# Side-chain requirements for a nanobody against an Ignicoccus PIN domain protein

The site on this PIN domain-containing protein from Ignicoccus poses a problem of mixed chemistry. Its largely helical surface sets leucines and aromatic rings beside charged side chains, so a binder must cover nonpolar surface without leaving polar groups cut off from both water and hydrogen-bonding partners. The binder here is a nanobody (VHH).

Target sequence: MVAKGEAKVYLDGNVLLAASTLEDKLHDETVEFLDLVKKADWELVIGTPILLELEQLLYLGDMGWFRLRHALSALPKYEIKIIEDDHKKVLELANEYLNERVLSEKYFTNLLVIASATLGDVDYLVSWDSRRMANKSVVTAVNRVNLNKKLREIEIVTPKRLSQIIKEEVL

Starting nanobody sequence: EVQLVESGGGLVQAGGSLGLSCSASGLSFSIFSMGWYRQAPGKQREFVARIALYGITIYADTVKGRFTISRDNAKNTVYLQMNSLKPEDTAVYYCSSLLLQGKEYWGQGTLVTVSS

Predicted structure:
């Protein structure tokens, strides 16, 4: 269900990085998406897993440093808030997803993001990763675990899909 | 106004040790990372070490194993313990702080001189 002025949107790291990197092929579409979310008066958030992901850029030298600074500058630019995470609960839920084989251990960072968004009670988790995140099979498996743990179901969609929803049902 | 104040610089003999500190004040955003750079006379400023919010540390190859960076989040303070100092470590050491809004601030620098 889409509610005007009431939706909370959690951004995966790839969305934040695309918005802050002019050379990214998804840059223009991502900026347009973020502008639509703001026009709808919806809330943009990220959690601790995204900050940890940004820290990894420090290992990439000067280029990583420039990408990091631009990504952090996007937070005030788009009024993106940082969720206060319960780190233990996020890790526990991510391990539940892993134990249920939602994704393999190679993609544990993706499970941390999904757990953070789920526990943050967001309406949408938005990611450009249609293989590991915005994927019907992944979403179904995630929500099976969430329901068993008496947690809210989560929607995981691409910026393109959520832009369509906003244009058709909100604006 | 964000201000970074360095301390601990001075003259030390080769093989000796010296500790630097840098305190941040006037913050309107939390600190994402703090670090140290240095500039020797006639040379470009170079990276020395950096520590991020959740504890990731990065060191320049030239100081790895000899220098240790740490931070005290409650005091918004970063430390650089420098051991086994060499004359080529002589430089002005600058503290930097990157805040969560993406803006970087710099201290005025503190001189470290390592004599033979």
């Amino acid at each position: 269900m889409v509610a005007k002025g009431e939706a909370k949107v959690y951004l995966d790291g790839n969305v934040l990085l695309a918005a802050s990197t002019l050379e990214d092929k998804l840059h223009d579409e991502t900026v347009e998406f973020l502008d639509l979310v703001k026009k709808a008066d919806w809330e943009l958030v990220i959690g601790t897993p995204i900050l940890l992901e940004l820290e990894q850029l420090l290992y990439l030298g000067d280029m990583g440093w420039f990408r990091l600074r631009h990504a952090l500058s996007a937070l005030p630019k788009y009024e993106i808030k940082i969720i206060e995470d319960d780190h233990k609960k996020v890790l526990e839920l991510a391990n539940e997803y892993l134990n249920e084989r939602v994704l393999s251990e190679k993609y544990f960072t993706n499970l941390l993001v999904i757990a953070s968004a789920t526990l943050g009670d967001v309406d949408y988790l938005v990611s450009w990763d249609s293989r590991r995140m915005a994927n019907k099979s992944v979403v179904t498996a995630v929500n099976r675990v969430n329901l068993n743990k008496k947690l809210r179901e989560i929607e995981i969609v691409t910026p393109k899909r959520l832009s369509q929803i906003i244009k058709e049902e909100v604006l | 106004e964000v201000q970074l104040v360095e301390s601990g610089g001075g003259l030390v003999q080769a093989g000796g040790s010296l500790g630097l500190s840098c305190s941040a004040s006037g913050l309107s955003f939390s600190i994402f990372s703090m670090g140290w750079y240095r500039q020797a006379p006639g040379k470009q400023r170079e990276f020395v070490a950096r520590i991020a919010l959740y504890g990731i540390t990065i060191y320049a190859d030239t100081v790895k194993g000899r220098f240790t960076i740490s931070r005290d989040n409650a005091k918004n303070t970063v430390y650089l313990q420098m051991n086994s100092l060499k004359p080529e470590d002589t430089a002005v050491y600058y503290c930097s702080s990157l805040l969560l809004q993406g803006k970087e601030y710099w201290g005025q620098g503190t001189l470290v001189t390592v004599s033979s």

All structures and effects on binding described here come from computational prediction, not from experiment. Residues are numbered sequentially along each chain, not by an antibody convention, and those of the target are always marked as such. Each mutant is made from, and compared with, the working design, meaning the best design up to that point.

## 1. E104->W

The change E104->W in CDR3 is predicted to diminish binding. E104 lies against target W65 and forms a salt bridge with target R69. Tryptophan cannot make that charge pair, and it meets target L58 instead, with the nanobody docked differently. Loss of the salt bridge is a plausible cause, although the altered docking makes a single cause hard to assign.

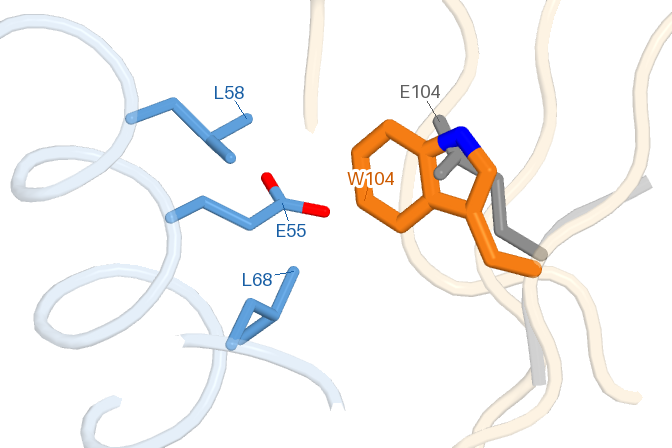
E104->W near target E55, L58 and L68, with the old binder overlaid on the new pose, the old side chain in gray, the new one in orange and target residues in blue. Dashes in these pictures mark polar contacts in a single prediction; the text follows the consensus of the predictions, so the two can differ.

## 2. L100->G

Another CDR3 mutant, L100->G, is strongly disfavored by the calculation. L100 only grazes target L51, L72, L75 and I82, yet with glycine the nanobody has no reliable placement on the target. The leucine may shield this nonpolar patch more than its light contacts suggest, or help hold the loop in shape.

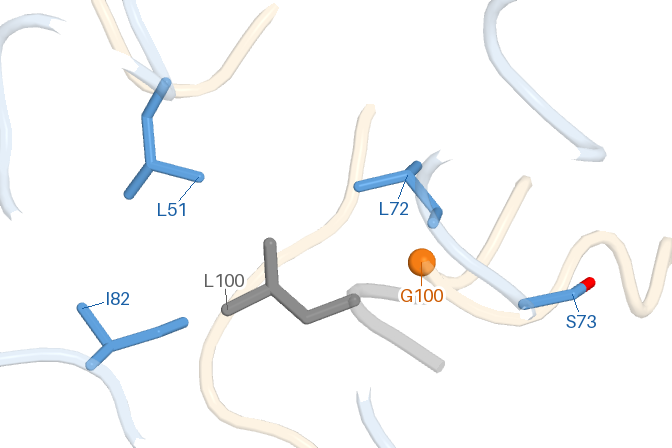
L100->G, overlaid on the earlier pose, with target L51, L72, S73 and I82.

## 3. Y54->F

In CDR2, Y54->F is predicted to boost binding, and this mutant becomes the working design. Both rings rest against target T48, L51, L52 and E55, and both residues make a backbone hydrogen bond to target E55. The contacts therefore do not explain the gain. Possibly the tyrosine hydroxyl gives up water in these leucine-rich surroundings without finding a partner in return.

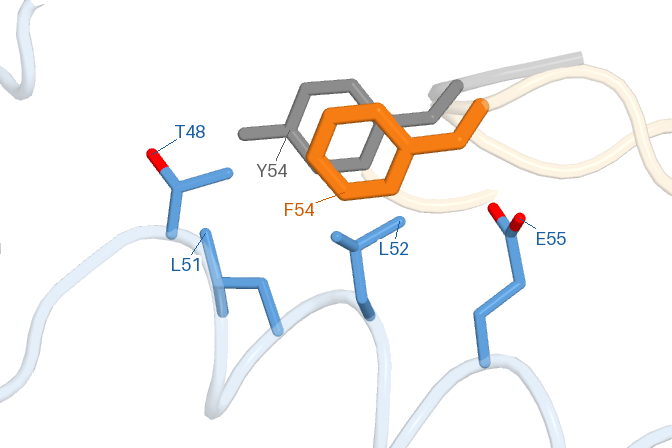
Y54->F beside target T48, L51, L52 and E55.

## 4. G102->Y

The calculation strongly disfavors G102->Y in CDR3. G102 sits at the edge of contact with target R69, L72 and S73, and the tyrosine mutant yields no dependable model of the complex. A large ring may not fit so near the helix, or the loop may need a backbone conformation that glycine adopts most easily.

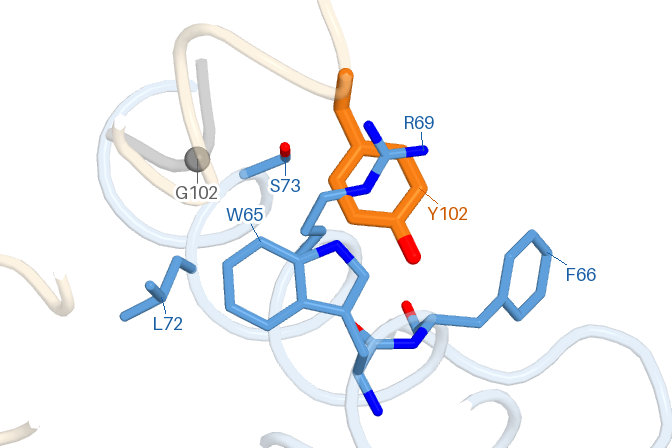
G102->Y, overlaid on the earlier pose, with target W65, F66, R69, L72 and S73.

## 5. R50->K

R50->K in CDR2 is predicted to diminish binding. R50 lies against target W65, whereas the lysine only brushes target L58. Binder F47 gains contact with target W65, but binder L98 loses it. Since the positive charge is retained, shape is the likelier issue: the flat guanidinium group of arginine may suit an indole ring better than a lysine amine does.

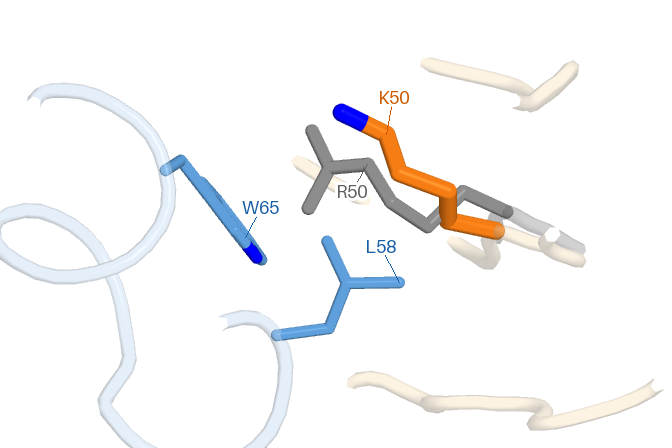
R50->K with target L58 and W65.

## 6. L53->I and L98->Q

Together, L53->I in CDR2 and L98->Q in CDR3 are predicted to diminish binding sharply. In the working design, the L53 backbone hydrogen-bonds to target E55, and L98 nestles among target W65, L68, R69 and L72. The mutant cannot be placed with confidence. A polar amide may be costly in the largely nonpolar setting of L98, and a beta-branched isoleucine could disturb the CDR2 backbone, but the two effects cannot be separated.

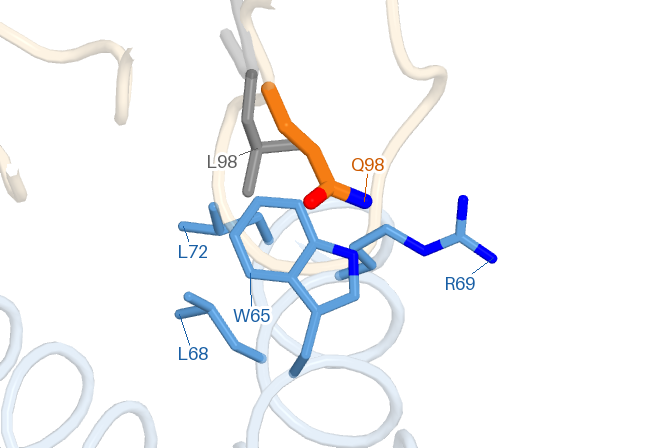
L98->Q, overlaid on the earlier pose, with target W65, L68, R69 and L72.

## 7. S33->L and L100->P

The mutant pairing S33->L in CDR1 with L100->P is heavily disfavored by the calculation. Beforehand, S33 just reaches target W65 and L100 rests on target I82; afterward, no trustworthy binding arrangement emerges. Proline restricts the backbone and has less reach than leucine, while leucine at position 33 adds considerable bulk. Either change, or both, could be responsible.

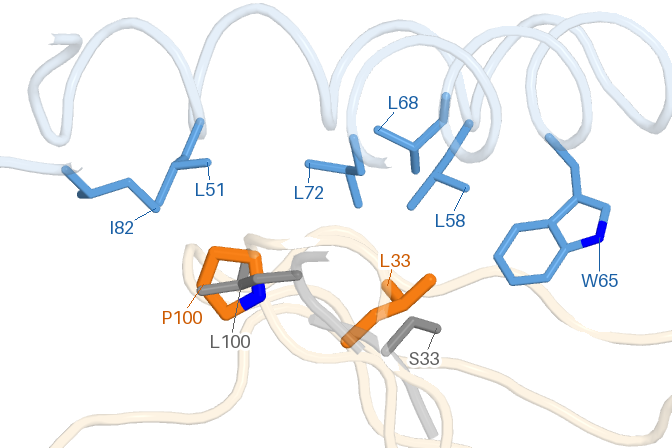
L100->P and S33->L among target L51, L58, W65, L68, L72 and I82.

## 8. A52->G

The calculation favors A52->G in CDR2, and the change joins F54 in the working design. A52 presses against target E55, whereas glycine makes only faint contact with target E55 and L58. Reduced contact does not itself account for an improvement. One inference is that removing the methyl group lets the loop settle more comfortably around the glutamate, which accepts its backbone hydrogen bonds.

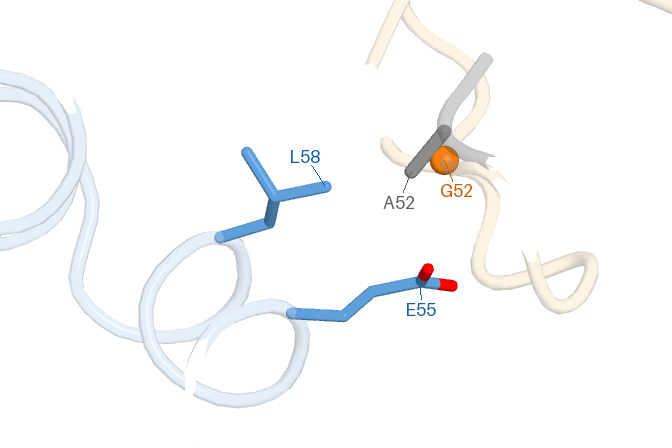
A52->G next to target E55 and L58.

## 9. L100->W

L100->W is predicted to diminish binding greatly. Tryptophan contacts target L51 and I82 just as leucine does, so the identity of the partners does not explain the loss. The broad, rigid indole may fit this patch less well than a branched aliphatic chain, which would mean that hydrophobicity alone is insufficient here.

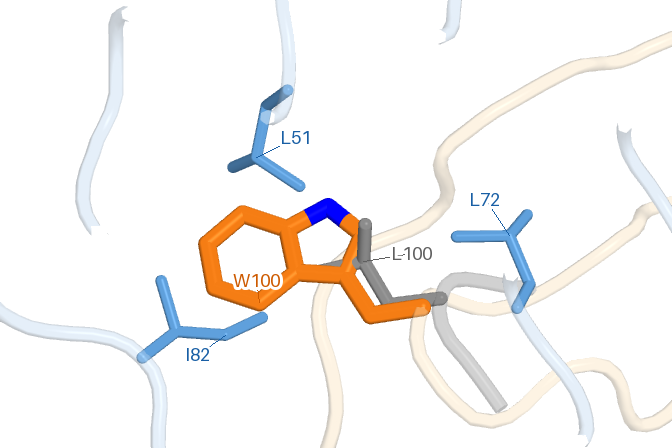
L100->W with target L51, L72 and I82.

## 10. F32->L

The CDR1 change F32->L is strongly disfavored by the calculation. F32 occupies a central position, touching target L51, L54, E55, L68 and L72, and with leucine the placement of the nanobody becomes uncertain. The phenyl ring spans two helical stretches of the target, and the smaller leucine, although nonpolar, probably cannot fill the same space.

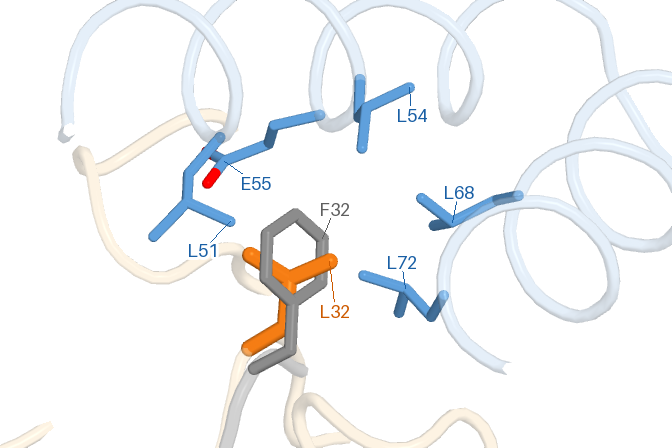
F32->L amid target L51, L54, E55, L68 and L72.

## 11. L100->P

Made alone, L100->P is predicted to diminish binding by a wide margin. The close fit of leucine against target L51 and I82 gives way to glancing contacts with target L72, L75 and I82. Proline probably underfills the patch and may also bend CDR3. It could thus account for the result of mutant 7, although the effect of S33->L remains unknown.

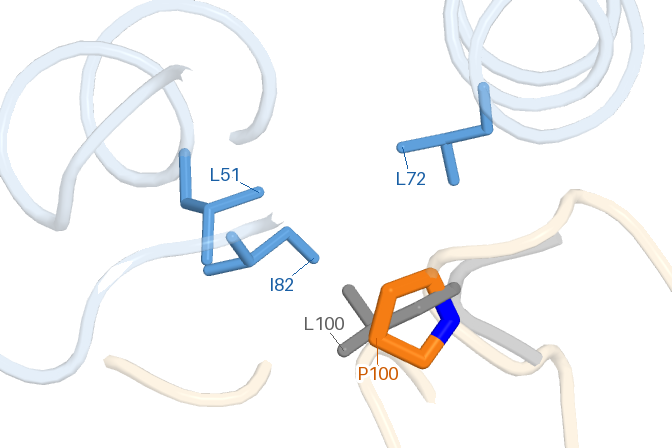
L100->P beside target L51, L72 and I82.

## 12. G52->Y and Q101->T

Combining G52->Y with the CDR3 change Q101->T gives a mutant that the calculation strongly disfavors. G52 lightly contacts target E55 and L58, and Q101 leans on target P76; the mutant has no well-defined docking. Crowding by tyrosine would agree with the earlier preference for glycine over alanine, but shortening the side chain at position 101 may also contribute.

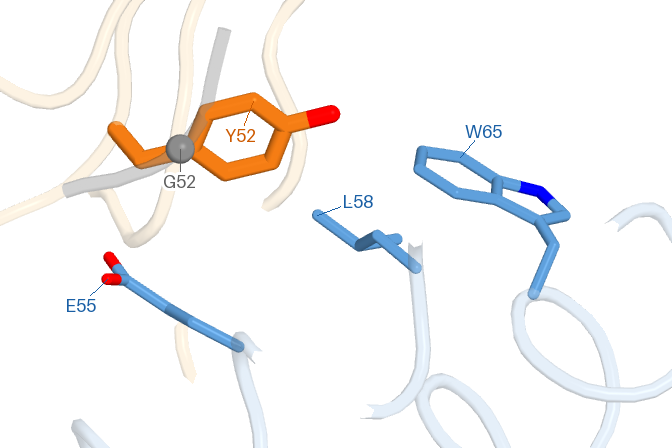
G52->Y with target E55, L58 and W65.

## 13. F54->I

F54->I is predicted to diminish binding severely. The F54 ring covers target T48, L51, L52 and E55, and its backbone hydrogen-bonds to that glutamate. With isoleucine, the complex is not modelled reliably. A shorter, beta-branched side chain presumably cannot cover as much of the helix as a flat ring.

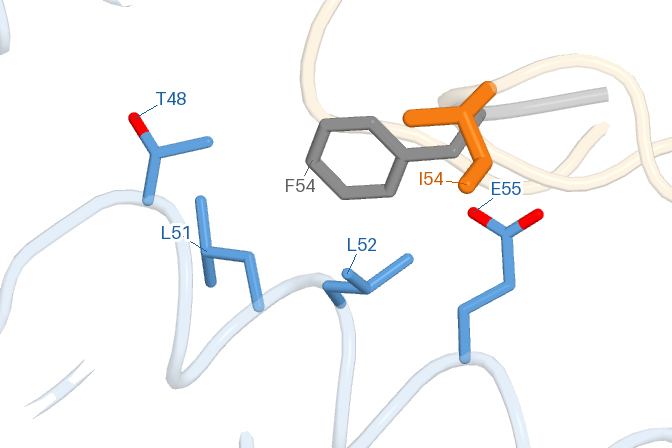
F54->I, overlaid on the earlier pose, with target T48, L51, L52 and E55.

## 14. S33->V and I56->T

S33->V in CDR1 and I56->T in CDR2 are together predicted to boost binding greatly, and both enter the working design. Where serine only skims target L58 and W65, valine sits firmly against them. T56 retains the backbone hydrogen bond to target E55 and adds a side-chain hydrogen bond to the same residue. It stays in contact with target E55 and Y59 while exchanging target Q56 for target L58.

Both changes make chemical sense, as valine brings methyl groups to a nonpolar surface and threonine offers a hydroxyl to a carboxylate. Neither is examined alone, so the credit belongs to the pair.

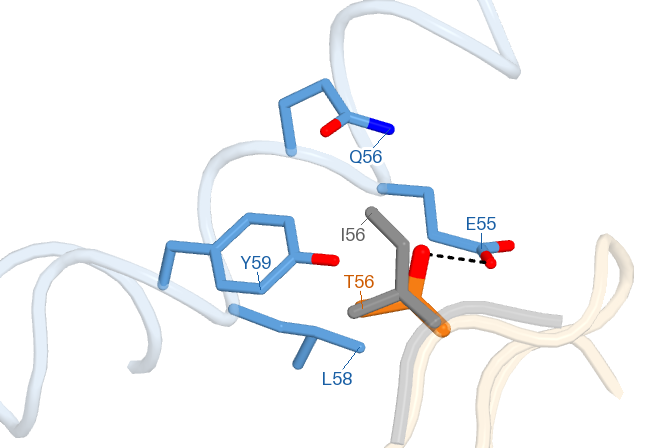
I56->T with target E55, Q56, L58 and Y59.

## 15. R50->W

R50->W leaves predicted binding about the same, and the working design keeps arginine. Tryptophan preserves the contact with target W65 and extends to target L58 and G61, while binder E104 also comes against target W65. These added contacts bring no evident benefit. Taken with the lysine mutant, the result suggests that a flat group matters more here than a positive charge.

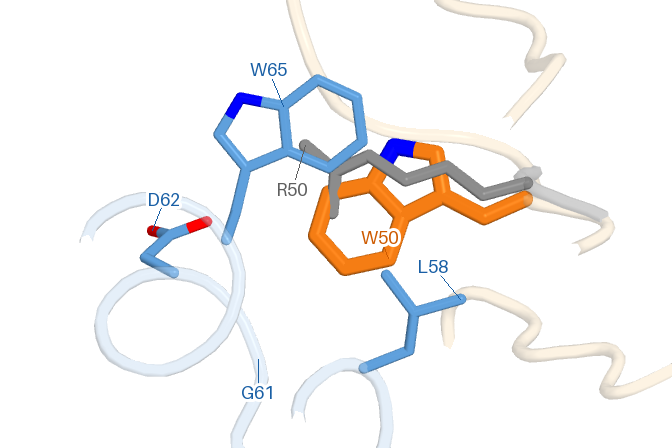
R50->W near target L58, G61, D62 and W65.

## 16. F54->Y and G102->E

The mutant carrying F54->Y and G102->E is disfavored by the calculation. Tyrosine keeps the contacts and backbone hydrogen bond of F54, and E102 settles against target L72 and S73, which glycine hardly reaches. Elsewhere, binder V33 gains target L68, but binder I58 loses target L58 and Y59. Restoring the hydroxyl reverses a previously favored change and may explain some of the decline, leaving the part played by glutamate unresolved.

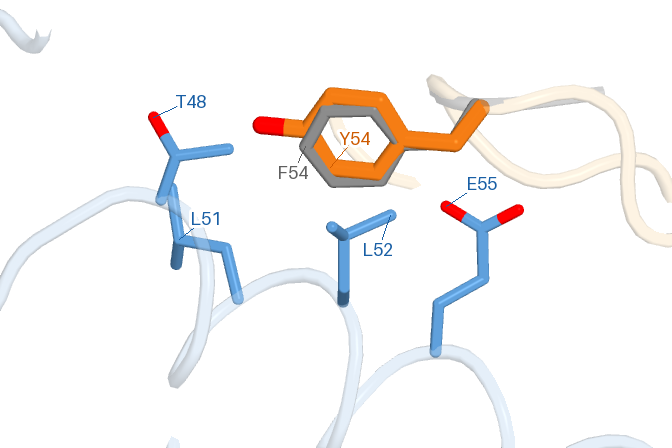
F54->Y beside target T48, L51, L52 and E55.

## 17. F54->I

Repeated in the presence of V33 and T56, F54->I is predicted to diminish binding, and F54 stays. Isoleucine keeps contact with target L52 and E55, along with the backbone hydrogen bond, but loses target T48 and L51. This supports the idea that the ring supplies reach. The penalty is smaller than in mutant 13, perhaps because the improved neighboring contacts now hold the nanobody in place.

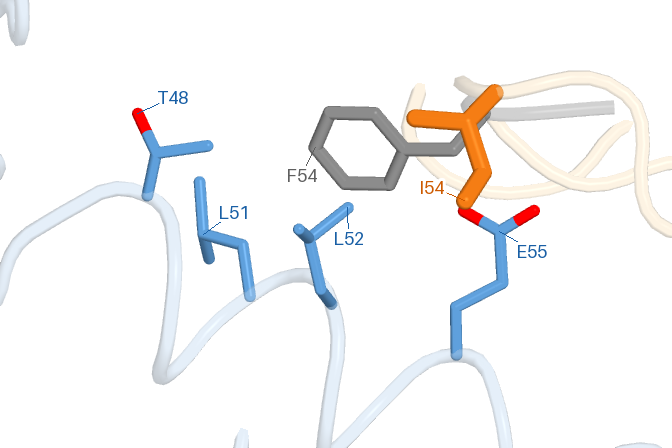
F54->I with target T48, L51, L52 and E55.

## The final design

The best design overall is mutant 14, which differs from the start by S33->V, A52->G, Y54->F and I56->T. The calculation strongly favors it over the starting nanobody, and its interface is modelled with confidence.

Final nanobody sequence: EVQLVESGGGLVQAGGSLGLSCSASGLSFSIFVMGWYRQAPGKQREFVARIGLFGTTIYADTVKGRFTISRDNAKNTVYLQMNSLKPEDTAVYYCSSLLLQGKEYWGQGTLVTVSS

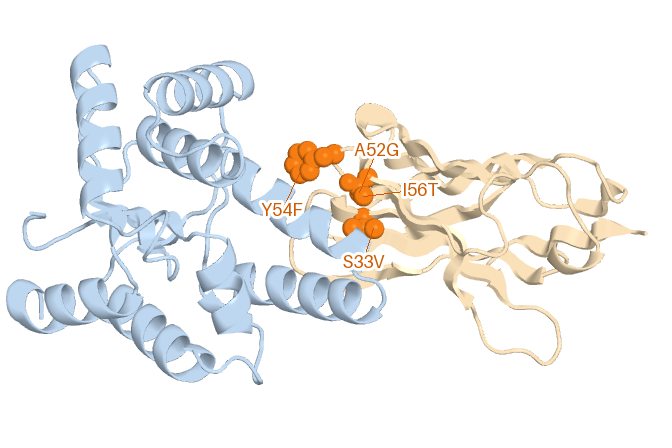
The whole final complex, with the target in pale blue, the binder in pale orange and the side chains that differ from the start as orange spheres.

## What this target wants from a binder

The predictions favor a binder that supplies hydrogen bonds to target E55 while covering the nonpolar surface around it. In the final design, the backbones of L53, F54, G55 and T56 all bond to this glutamate, as does the T56 hydroxyl. Glycine is preferred to alanine at neighboring binder position 52, and T56 is favored in combination with V33, a compact nonpolar side chain facing target L58 and W65.

The nonpolar contacts appear to depend on shape. Phenylalanine is preferred at binder positions 32 and 54, and leucine at position 100, facing target L51 and I82. Binder L98 covers target W65, L68, R69 and L72, while binder I58 and Q101 complete the interface, although none of these is changed alone. Position 50 accepts the flat groups of arginine or tryptophan beside target W65. Glycine remains the best-supported choice at position 102, and glutamate is preferred to tryptophan at 104, even though its initial salt bridge is not among the final contacts.

On the binder, the predictions argue against leucine at 32, lysine at 50, isoleucine or tyrosine at 54, tyrosine at 102, and glycine, proline or tryptophan at 100. Tyrosine at 52, glutamine at 98 and the other changes seen only in disfavored pairs are suspect on weaker evidence. Overall, the calculation favors small adjustments of fit and polarity over the introduction of large side chains.